The target is a DUF1840 domain-containing protein from a Pseudomonadales bacterium, or possibly one domain of it, and the starting design is a nanobody.

Target sequence: MLIRFKSDKSGSFIMQESVAAPLLRMMGMSGGTEGAVSEDALRAALQHLEAALAAEQQPQQEREEDDEGEDEEEPVIGLAVRATPLLEMLRKAQAADGYVMWQPD

Starting nanobody: QVQLVESGGGLVQPGGSLRLSCAASGIISSKNMMGWYRQAPGKQRELVAMSPSFGSTDYADSVKGRFTISRDNDKSTVYLQMNSLKPEDTAVYYCNIKQFGTDGVKVSESWGQGTQVTVSS

Backbone model:
């Protein structure tokens, strides 16, 4: 399933749910495939996502190898790279008092 | 549960105008999106215009510059001003509201029953 991210401050983009779902969890979203953040919720979501992605970038990738059976959804390194357009959208929206929303495409 | 009632549809000549209204009743959170979707026969329902309570409006490319979404002062009614109507705009137009919690997760969604807009050929 594809998830579309939209903002009044950036162009929209799509992600596979397998990529979007962990990013949304890192933003502090408790479930579902649809939501919107503005003002304080936007700031909190961006802060949580940045912190979670920084913690996932370990000097070595021992945990990914140990967890290949448990983490079949996606690789951690690929997640941080794939998060770039979402990070850019959130940062732009925060700086310009905009919003970010997402929904199934 | 919020209930939505659309009005203002009808038959109009190409190049004409119509104004749709959607009245919401019930408890409406301060963080919501009200908007218009349309569905033509044999086609998928598509977004026409969206008015978030927390940000700027958004429009489908096919209606930009011709359609304008607006809300009344109490934010319980949304309007769609449709100008320069084309036969391709013929569809059932549906009002929609999405409501969000403080964390940003959608907590409810409601649809109107639809109002027919026909642009004569």
């Amino acid at each position: 399933m594809l998830i579309r991210f939209k903002s009044d401050k950036s162009g929209s983009f799509i992600m596979q749910e397998s990529v979007a779902a962990p990013l949304l969890r890192m933003m502090g979203m408790s479930g579902g495939t649809e939501g919107a953040v503005s003002e304080d919720a936007l700031r909190a979501a961006l802060q949580h996502l940045e912190a979670a992605l920084a913690a996932e970038q370990q000097p070595q990738q021992e945990r990914e190898e140990d967890d290949e059976g448990e983490d079949e959804e996606e690789p951690v390194i690929g997640l941080a790279v794939r998060a770039t357009p979402l990070l850019e959208m959130l940062r732009k929206a925060q700086a310009a008092d905009g919003y970010v929303m997402w929904q199934p495409d | 549960q919020v209930q939505l009632v659309e009005s203002g549809g009808g038959l109009v000549q190409p190049g004409g105008s119509l104004r749709l209204s959607c009245a919401a009743s019930g408890i409406i959170s301060s963080k919501n999106m009200m908007g218009w979707y349309r569905q033509a026969p044999g086609k998928q329902r598509e977004l026409v215009a969206m008015s978030p309570s927390f940000g700027s409006t958004d429009y489908a490319d096919s209606v930009k510059g011709r359609f304008t979404i607006s809300r009344d002062n109490d934010k319980s009614t949304v309007y769609l001003q449709m100008n320069s109507l084309k036969p391709e705009d013929t569809a059932v137009y549906y009002c929609n509201i999405k409501q969000f919690g403080t964390d940003g997760v959608k907590v409810s969604e409601s649809w109107g029953q639809g109002t027919q807009v026909t642009v004569s050929s």

Every structure and binding outcome here is a computational prediction, not a measurement. Numbering is sequential along each chain and follows no antibody scheme.

The nanobody sits mainly on strands and loops. M33 in its CDR1 and M50 in CDR2 lie against target M101. Also in CDR2, P52 and F54 meet target Y99, S56 hydrogen-bonds to target D8 and Y99, and D58 pairs with target K6. CDR3 runs along target residues 34 to 36, making backbone hydrogen bonds and two salt bridges. Each trial makes one swap in the template, the best design so far.

## Trial 1: P52I

The swap under evaluation is P52I, and the result is a looser predicted binder than the template. Isoleucine touches target Y99, as proline does, but binder M50 loses target M101 and binder K98 loses its salt bridge to target E34. Proline's compact, rigid ring may help CDR2 seat the whole binder.

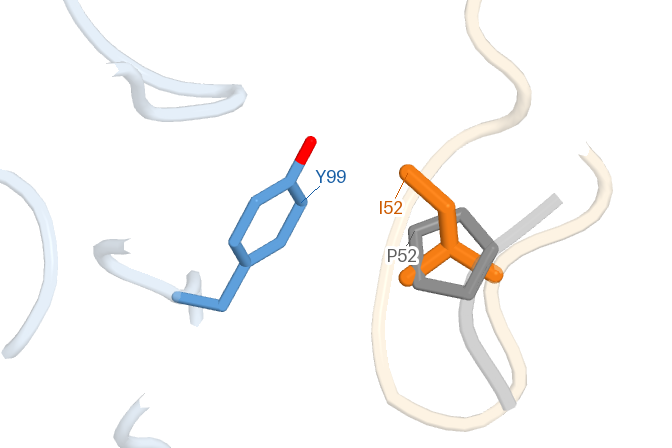
Binder P52I beside target Y99, with the old side chain gray, the new one orange and target residues blue. Each close-up shows one of several predicted models, with close polar atoms joined by dashes; the description keeps to bonds found in a majority of the models.

## Trial 2: F54L

When F54L is introduced, predicted binding is greatly weakened. Phenylalanine spans target A36, S38 and Y99, whereas the leucine variant cannot be placed reliably on the target. Both residues are hydrophobic, so the size and flatness of the ring may be what matters.

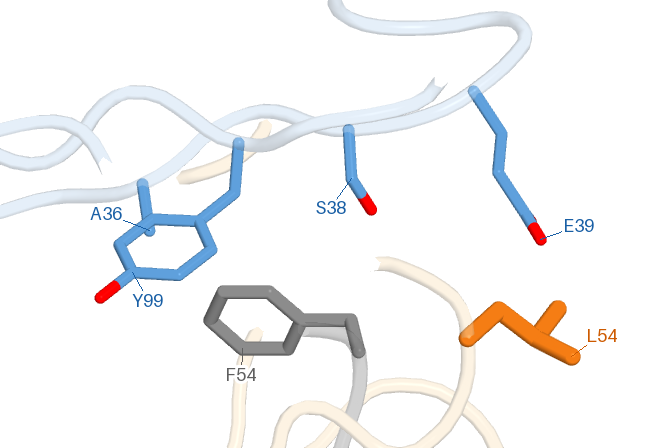
Binder F54L with target A36, S38, E39 and Y99.

## Trial 3: F54Y

Given F54Y, the binder is expected to bind much worse. Tyrosine keeps target S38 and Y99 but loses A36, and a new salt bridge from binder K31 to target E39 does not compensate. The added hydroxyl may keep the ring from settling against the small, nonpolar alanine.

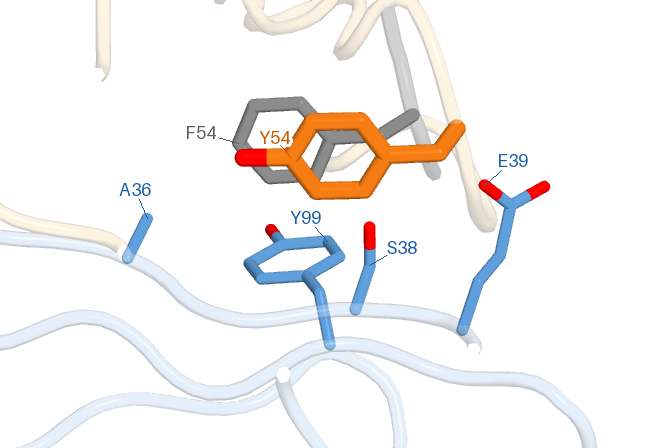
Binder F54Y with target A36, S38, E39 and Y99.

## Trial 4: M33I

For M33I, predicted affinity goes up, and this variant becomes the template. Both side chains rest on target M101, so the contacts alone do not explain the gain. Isoleucine is branched and less flexible than methionine, and may offer a hydrophobic surface that costs less to hold in place.

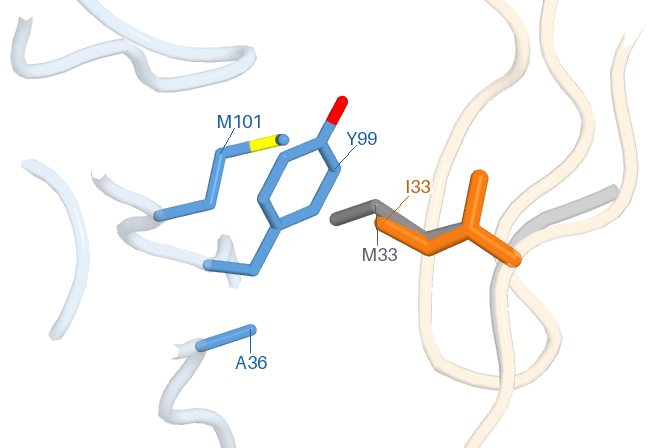
Binder M33I with target A36, Y99 and M101.

## Trial 5: F54V

Here F54V is evaluated, and the resulting binder is predicted to be looser than the template, which now carries I33. Valine touches target S38 and E39 but loses A36 and Y99. Binder S56 also trades its backbone hydrogen bond to target Y99 for bonds to D8. Valine seems too short to span the patch that phenylalanine covers.

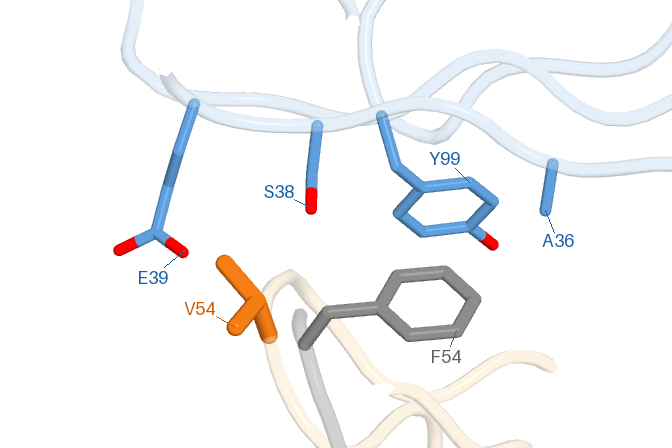
Binder F54V with target A36, S38, E39 and Y99.

## Trial 6: F54Y

When F54Y is introduced alongside I33, modelled binding is sharply weakened. The ring again keeps target S38 and Y99 and gives up A36, while binder S56 gains a hydrogen bond to target D8. The same loss in two backgrounds suggests that an aromatic ring is insufficient unless it fits closely.

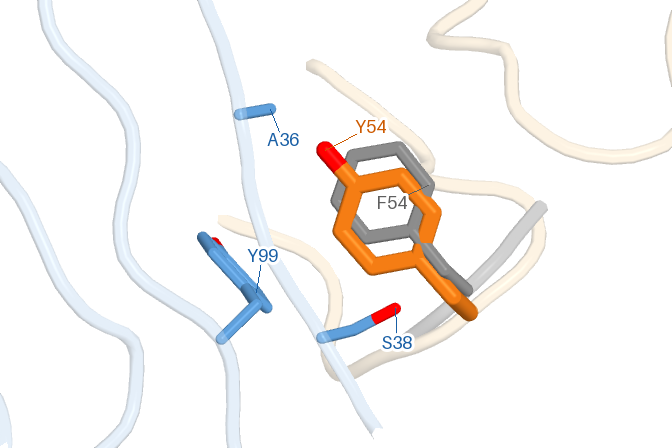
Binder F54Y with target A36, S38 and Y99.

## Trial 7: K106P

With K106P, the binder is predicted to bind far worse. This CDR3 lysine holds target E34 through side-chain packing, a salt bridge and a hydrogen bond between backbones. Proline has neither a charge nor a backbone NH, and keeps only the packing. Those losses probably outweigh the backbone hydrogen bond that binder S56 gains to target D8.

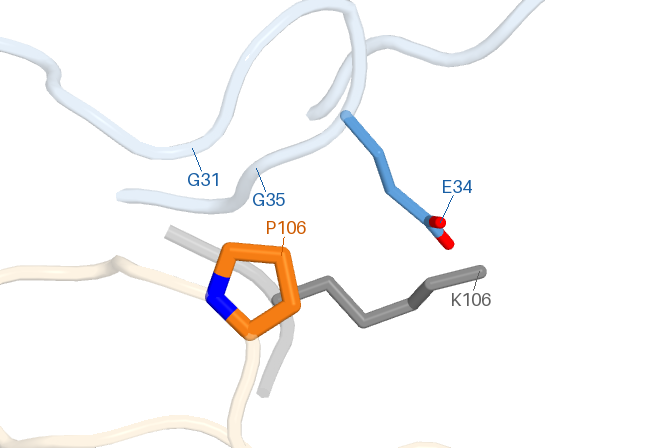
Binder K106P with target G31, E34 and G35.

## Trial 8: P52I

For P52I on the I33 template, computed affinity goes down. Position 52 still touches target Y99, but binder M50 again parts from target M101, and binder S56 loses its backbone hydrogen bond to Y99. The bulkier residue appears to preserve its own contact at its neighbours' expense.

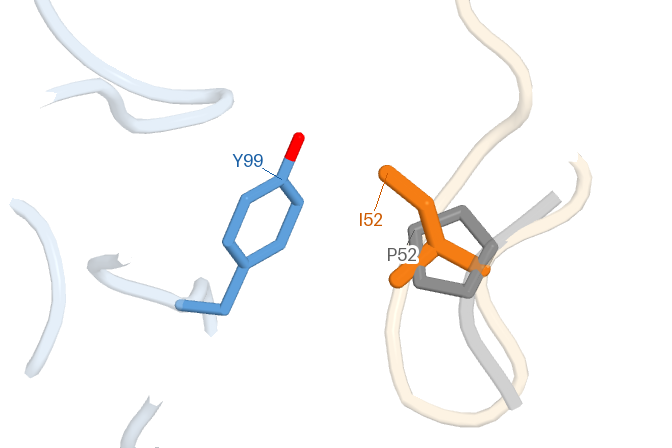
Binder P52I with target Y99.

## Trial 9: M50R

The swap evaluated is M50R, and it gives a weaker predicted binder. In the template, M50 lies against both Y99 and M101 of the target. Arginine retains only M101 and brings a positive charge close to target K6. Reduced packing and repulsion between like charges could both contribute.

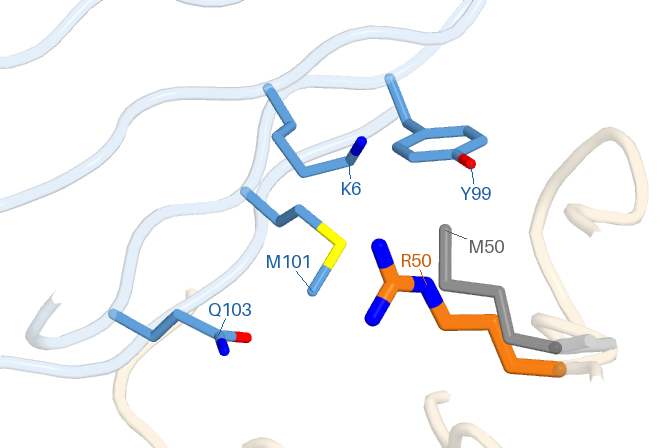
Binder M50R with target K6, Y99, M101 and Q103.

## Trial 10: F54L

When F54L joins I33, predicted binding falls steeply. Leucine touches target E39 in place of A36, S38 and Y99, and binder S56 gains a backbone hydrogen bond to target D8. A hydrophobic side chain against a glutamate is probably a poor exchange. Size alone does not explain the results here, since the smaller valine fares less badly.

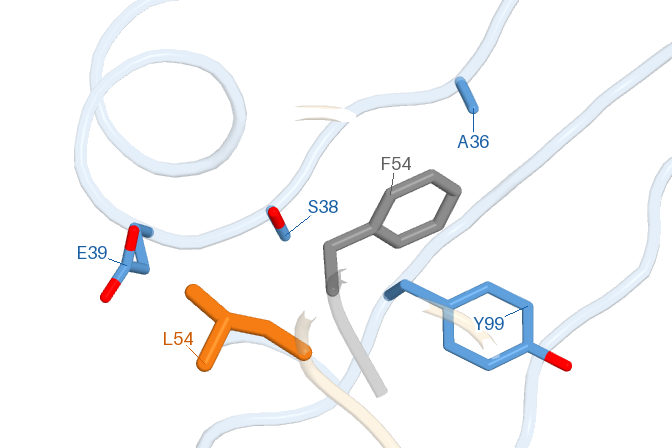
Binder F54L with target A36, S38, E39 and Y99.

## Trial 11: F100L

If the binder is given F100L, it is expected to bind better, and the swap joins I33 in the template. Leucine keeps target A36 and gives up G35. Nearby, binder D103 now lies against target M29 and hydrogen-bonds to both the backbone and side chain of S30, while binder K98 loses its hydrogen bond to target Q103. The smaller residue may let CDR3 settle against the target loop, so the benefit could be indirect.

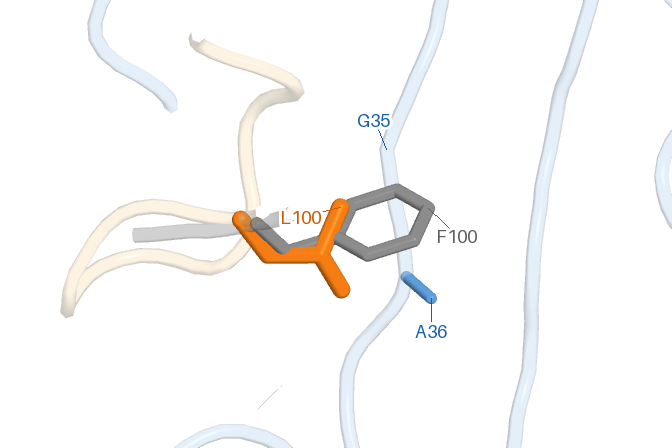
Binder F100L with target G35 and A36.

## Trial 12: P52Y

For P52Y, predicted affinity drops sharply. Tyrosine keeps target Y99 and also reaches A36, but binder F54 loses its own contact with that alanine. Binder K31 loses the hydrogen bond to target S38 and the salt bridge to E39 that it makes in this template. The large ring seems to crowd out better-placed neighbours.

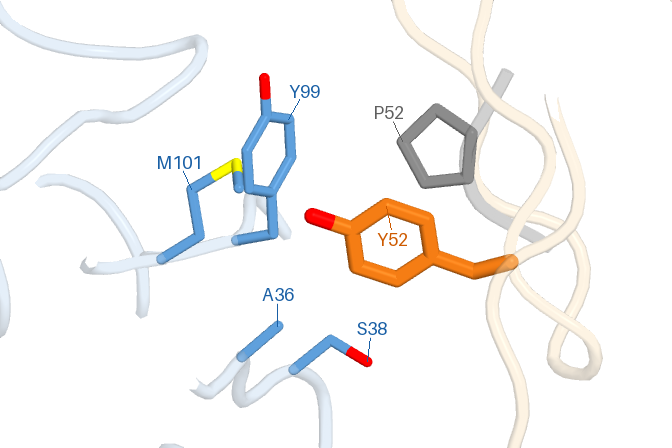
Binder P52Y with target A36, S38, Y99 and M101.

## Trial 13: I33K

It is I33K that is evaluated here, and the resulting binder is predicted to be much looser. Isoleucine presses against target M101, but the lysine variant has no dependable modelled arrangement from which to read contacts. Burying a charge against methionine would plausibly be costly.

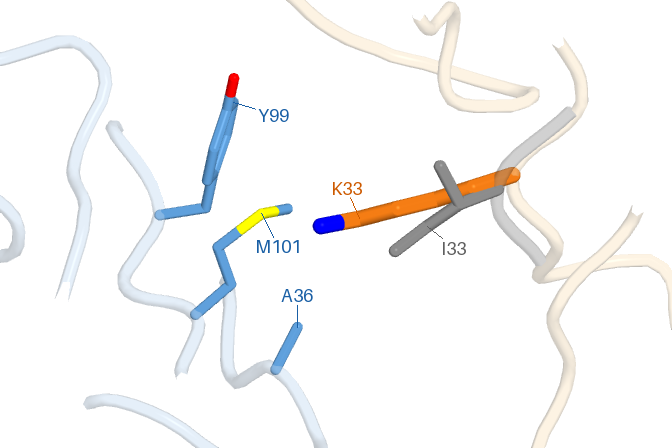
Binder I33K, laid onto the earlier design's pose, with target A36, Y99 and M101.

## Trial 14: I33N

When I33N is introduced, computed binding is severely weakened. The placement of this variant is also too uncertain to show what replaces the contact with target M101. Asparagine is uncharged and near isoleucine in size, which suggests that polarity itself is unwelcome here.

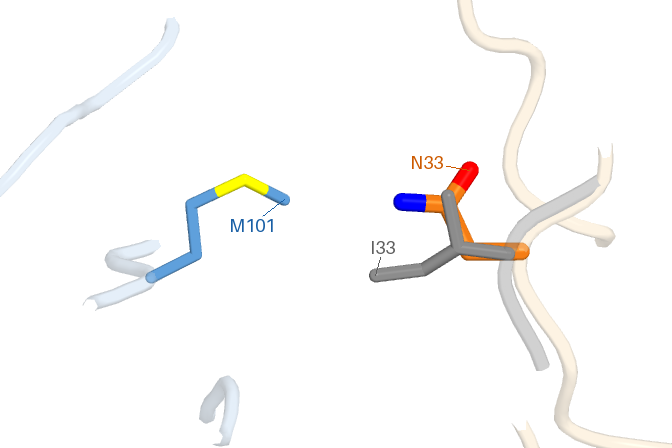
Binder I33N, laid onto the earlier design's pose, with target M101.

## Trial 15: S56Y

Given S56Y, the binder is expected to bind much worse. Tyrosine preserves the backbone hydrogen bond to target Y99 and adds contact with D8, while binder V105, over in CDR3, loses target G31. These changes do not readily explain so large a fall, though the bulky ring might tilt the binder.

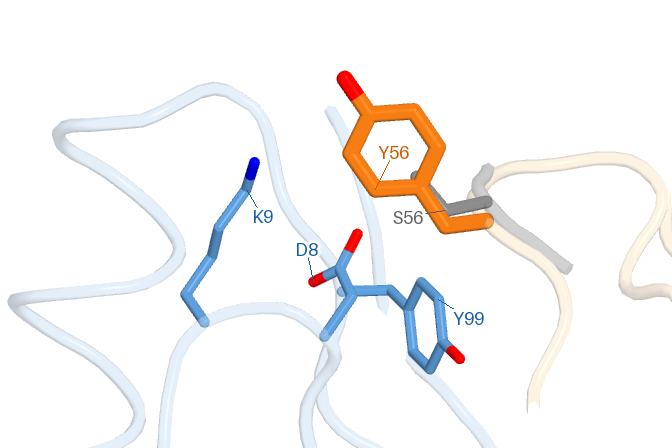
Binder S56Y with target D8, K9 and Y99.

## Trial 16: K106P

For K106P on the template carrying I33 and L100, predicted affinity is far lower. Proline again touches target E34 without the salt bridge or backbone hydrogen bond. Binder L100 also loses target A36, and binder V105 loses G31, suggesting a wider disturbance of CDR3. The swap cannot separate the roles of charge and backbone geometry.

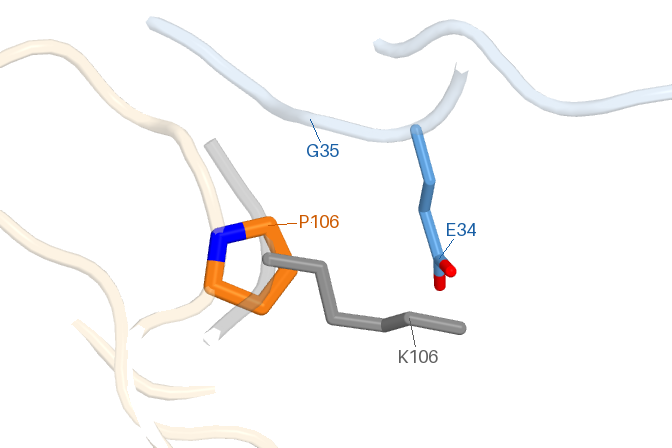
Binder K106P with target E34 and G35.

## The best design

The best design carries M33I and F100L. It is predicted to bind better than the starting nanobody, and its interface is modelled with confidence.

Final sequence: QVQLVESGGGLVQPGGSLRLSCAASGIISSKNIMGWYRQAPGKQRELVAMSPSFGSTDYADSVKGRFTISRDNDKSTVYLQMNSLKPEDTAVYYCNIKQLGTDGVKVSESWGQGTQVTVSS

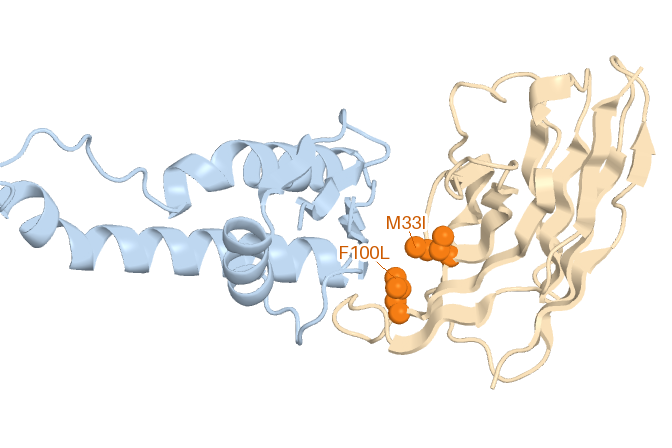
The whole final complex, with the target pale blue, the binder pale orange and the side chains that differ from the start as orange spheres.

## What this target wants

The predictions favor close hydrophobic cover for target A36, Y99 and M101. On the binder, that means isoleucine at 33, methionine at 50, compact proline at 52 and phenylalanine at 54, where leucine, valine and tyrosine all lose contact with target A36. At binder position 100, leucine is preferred to phenylalanine.

The polar part of the modelled interface centres on target E34, held by binder K106 and K98, with lysine strongly favored over proline at 106. Binder G104 pairs with the backbone of target A36, binder D103 bonds to target S30, and binder K31 meets target S38 and E39, although K31, K98, D103 and G104 are not themselves tested.

The predictions argue against polar or charged side chains at binder position 33, arginine at 50 near target K6, bulky replacements at 52 or 56, and proline at 106. They also favor judging each swap by the whole interface, since a residue can gain a contact while its neighbours lose theirs.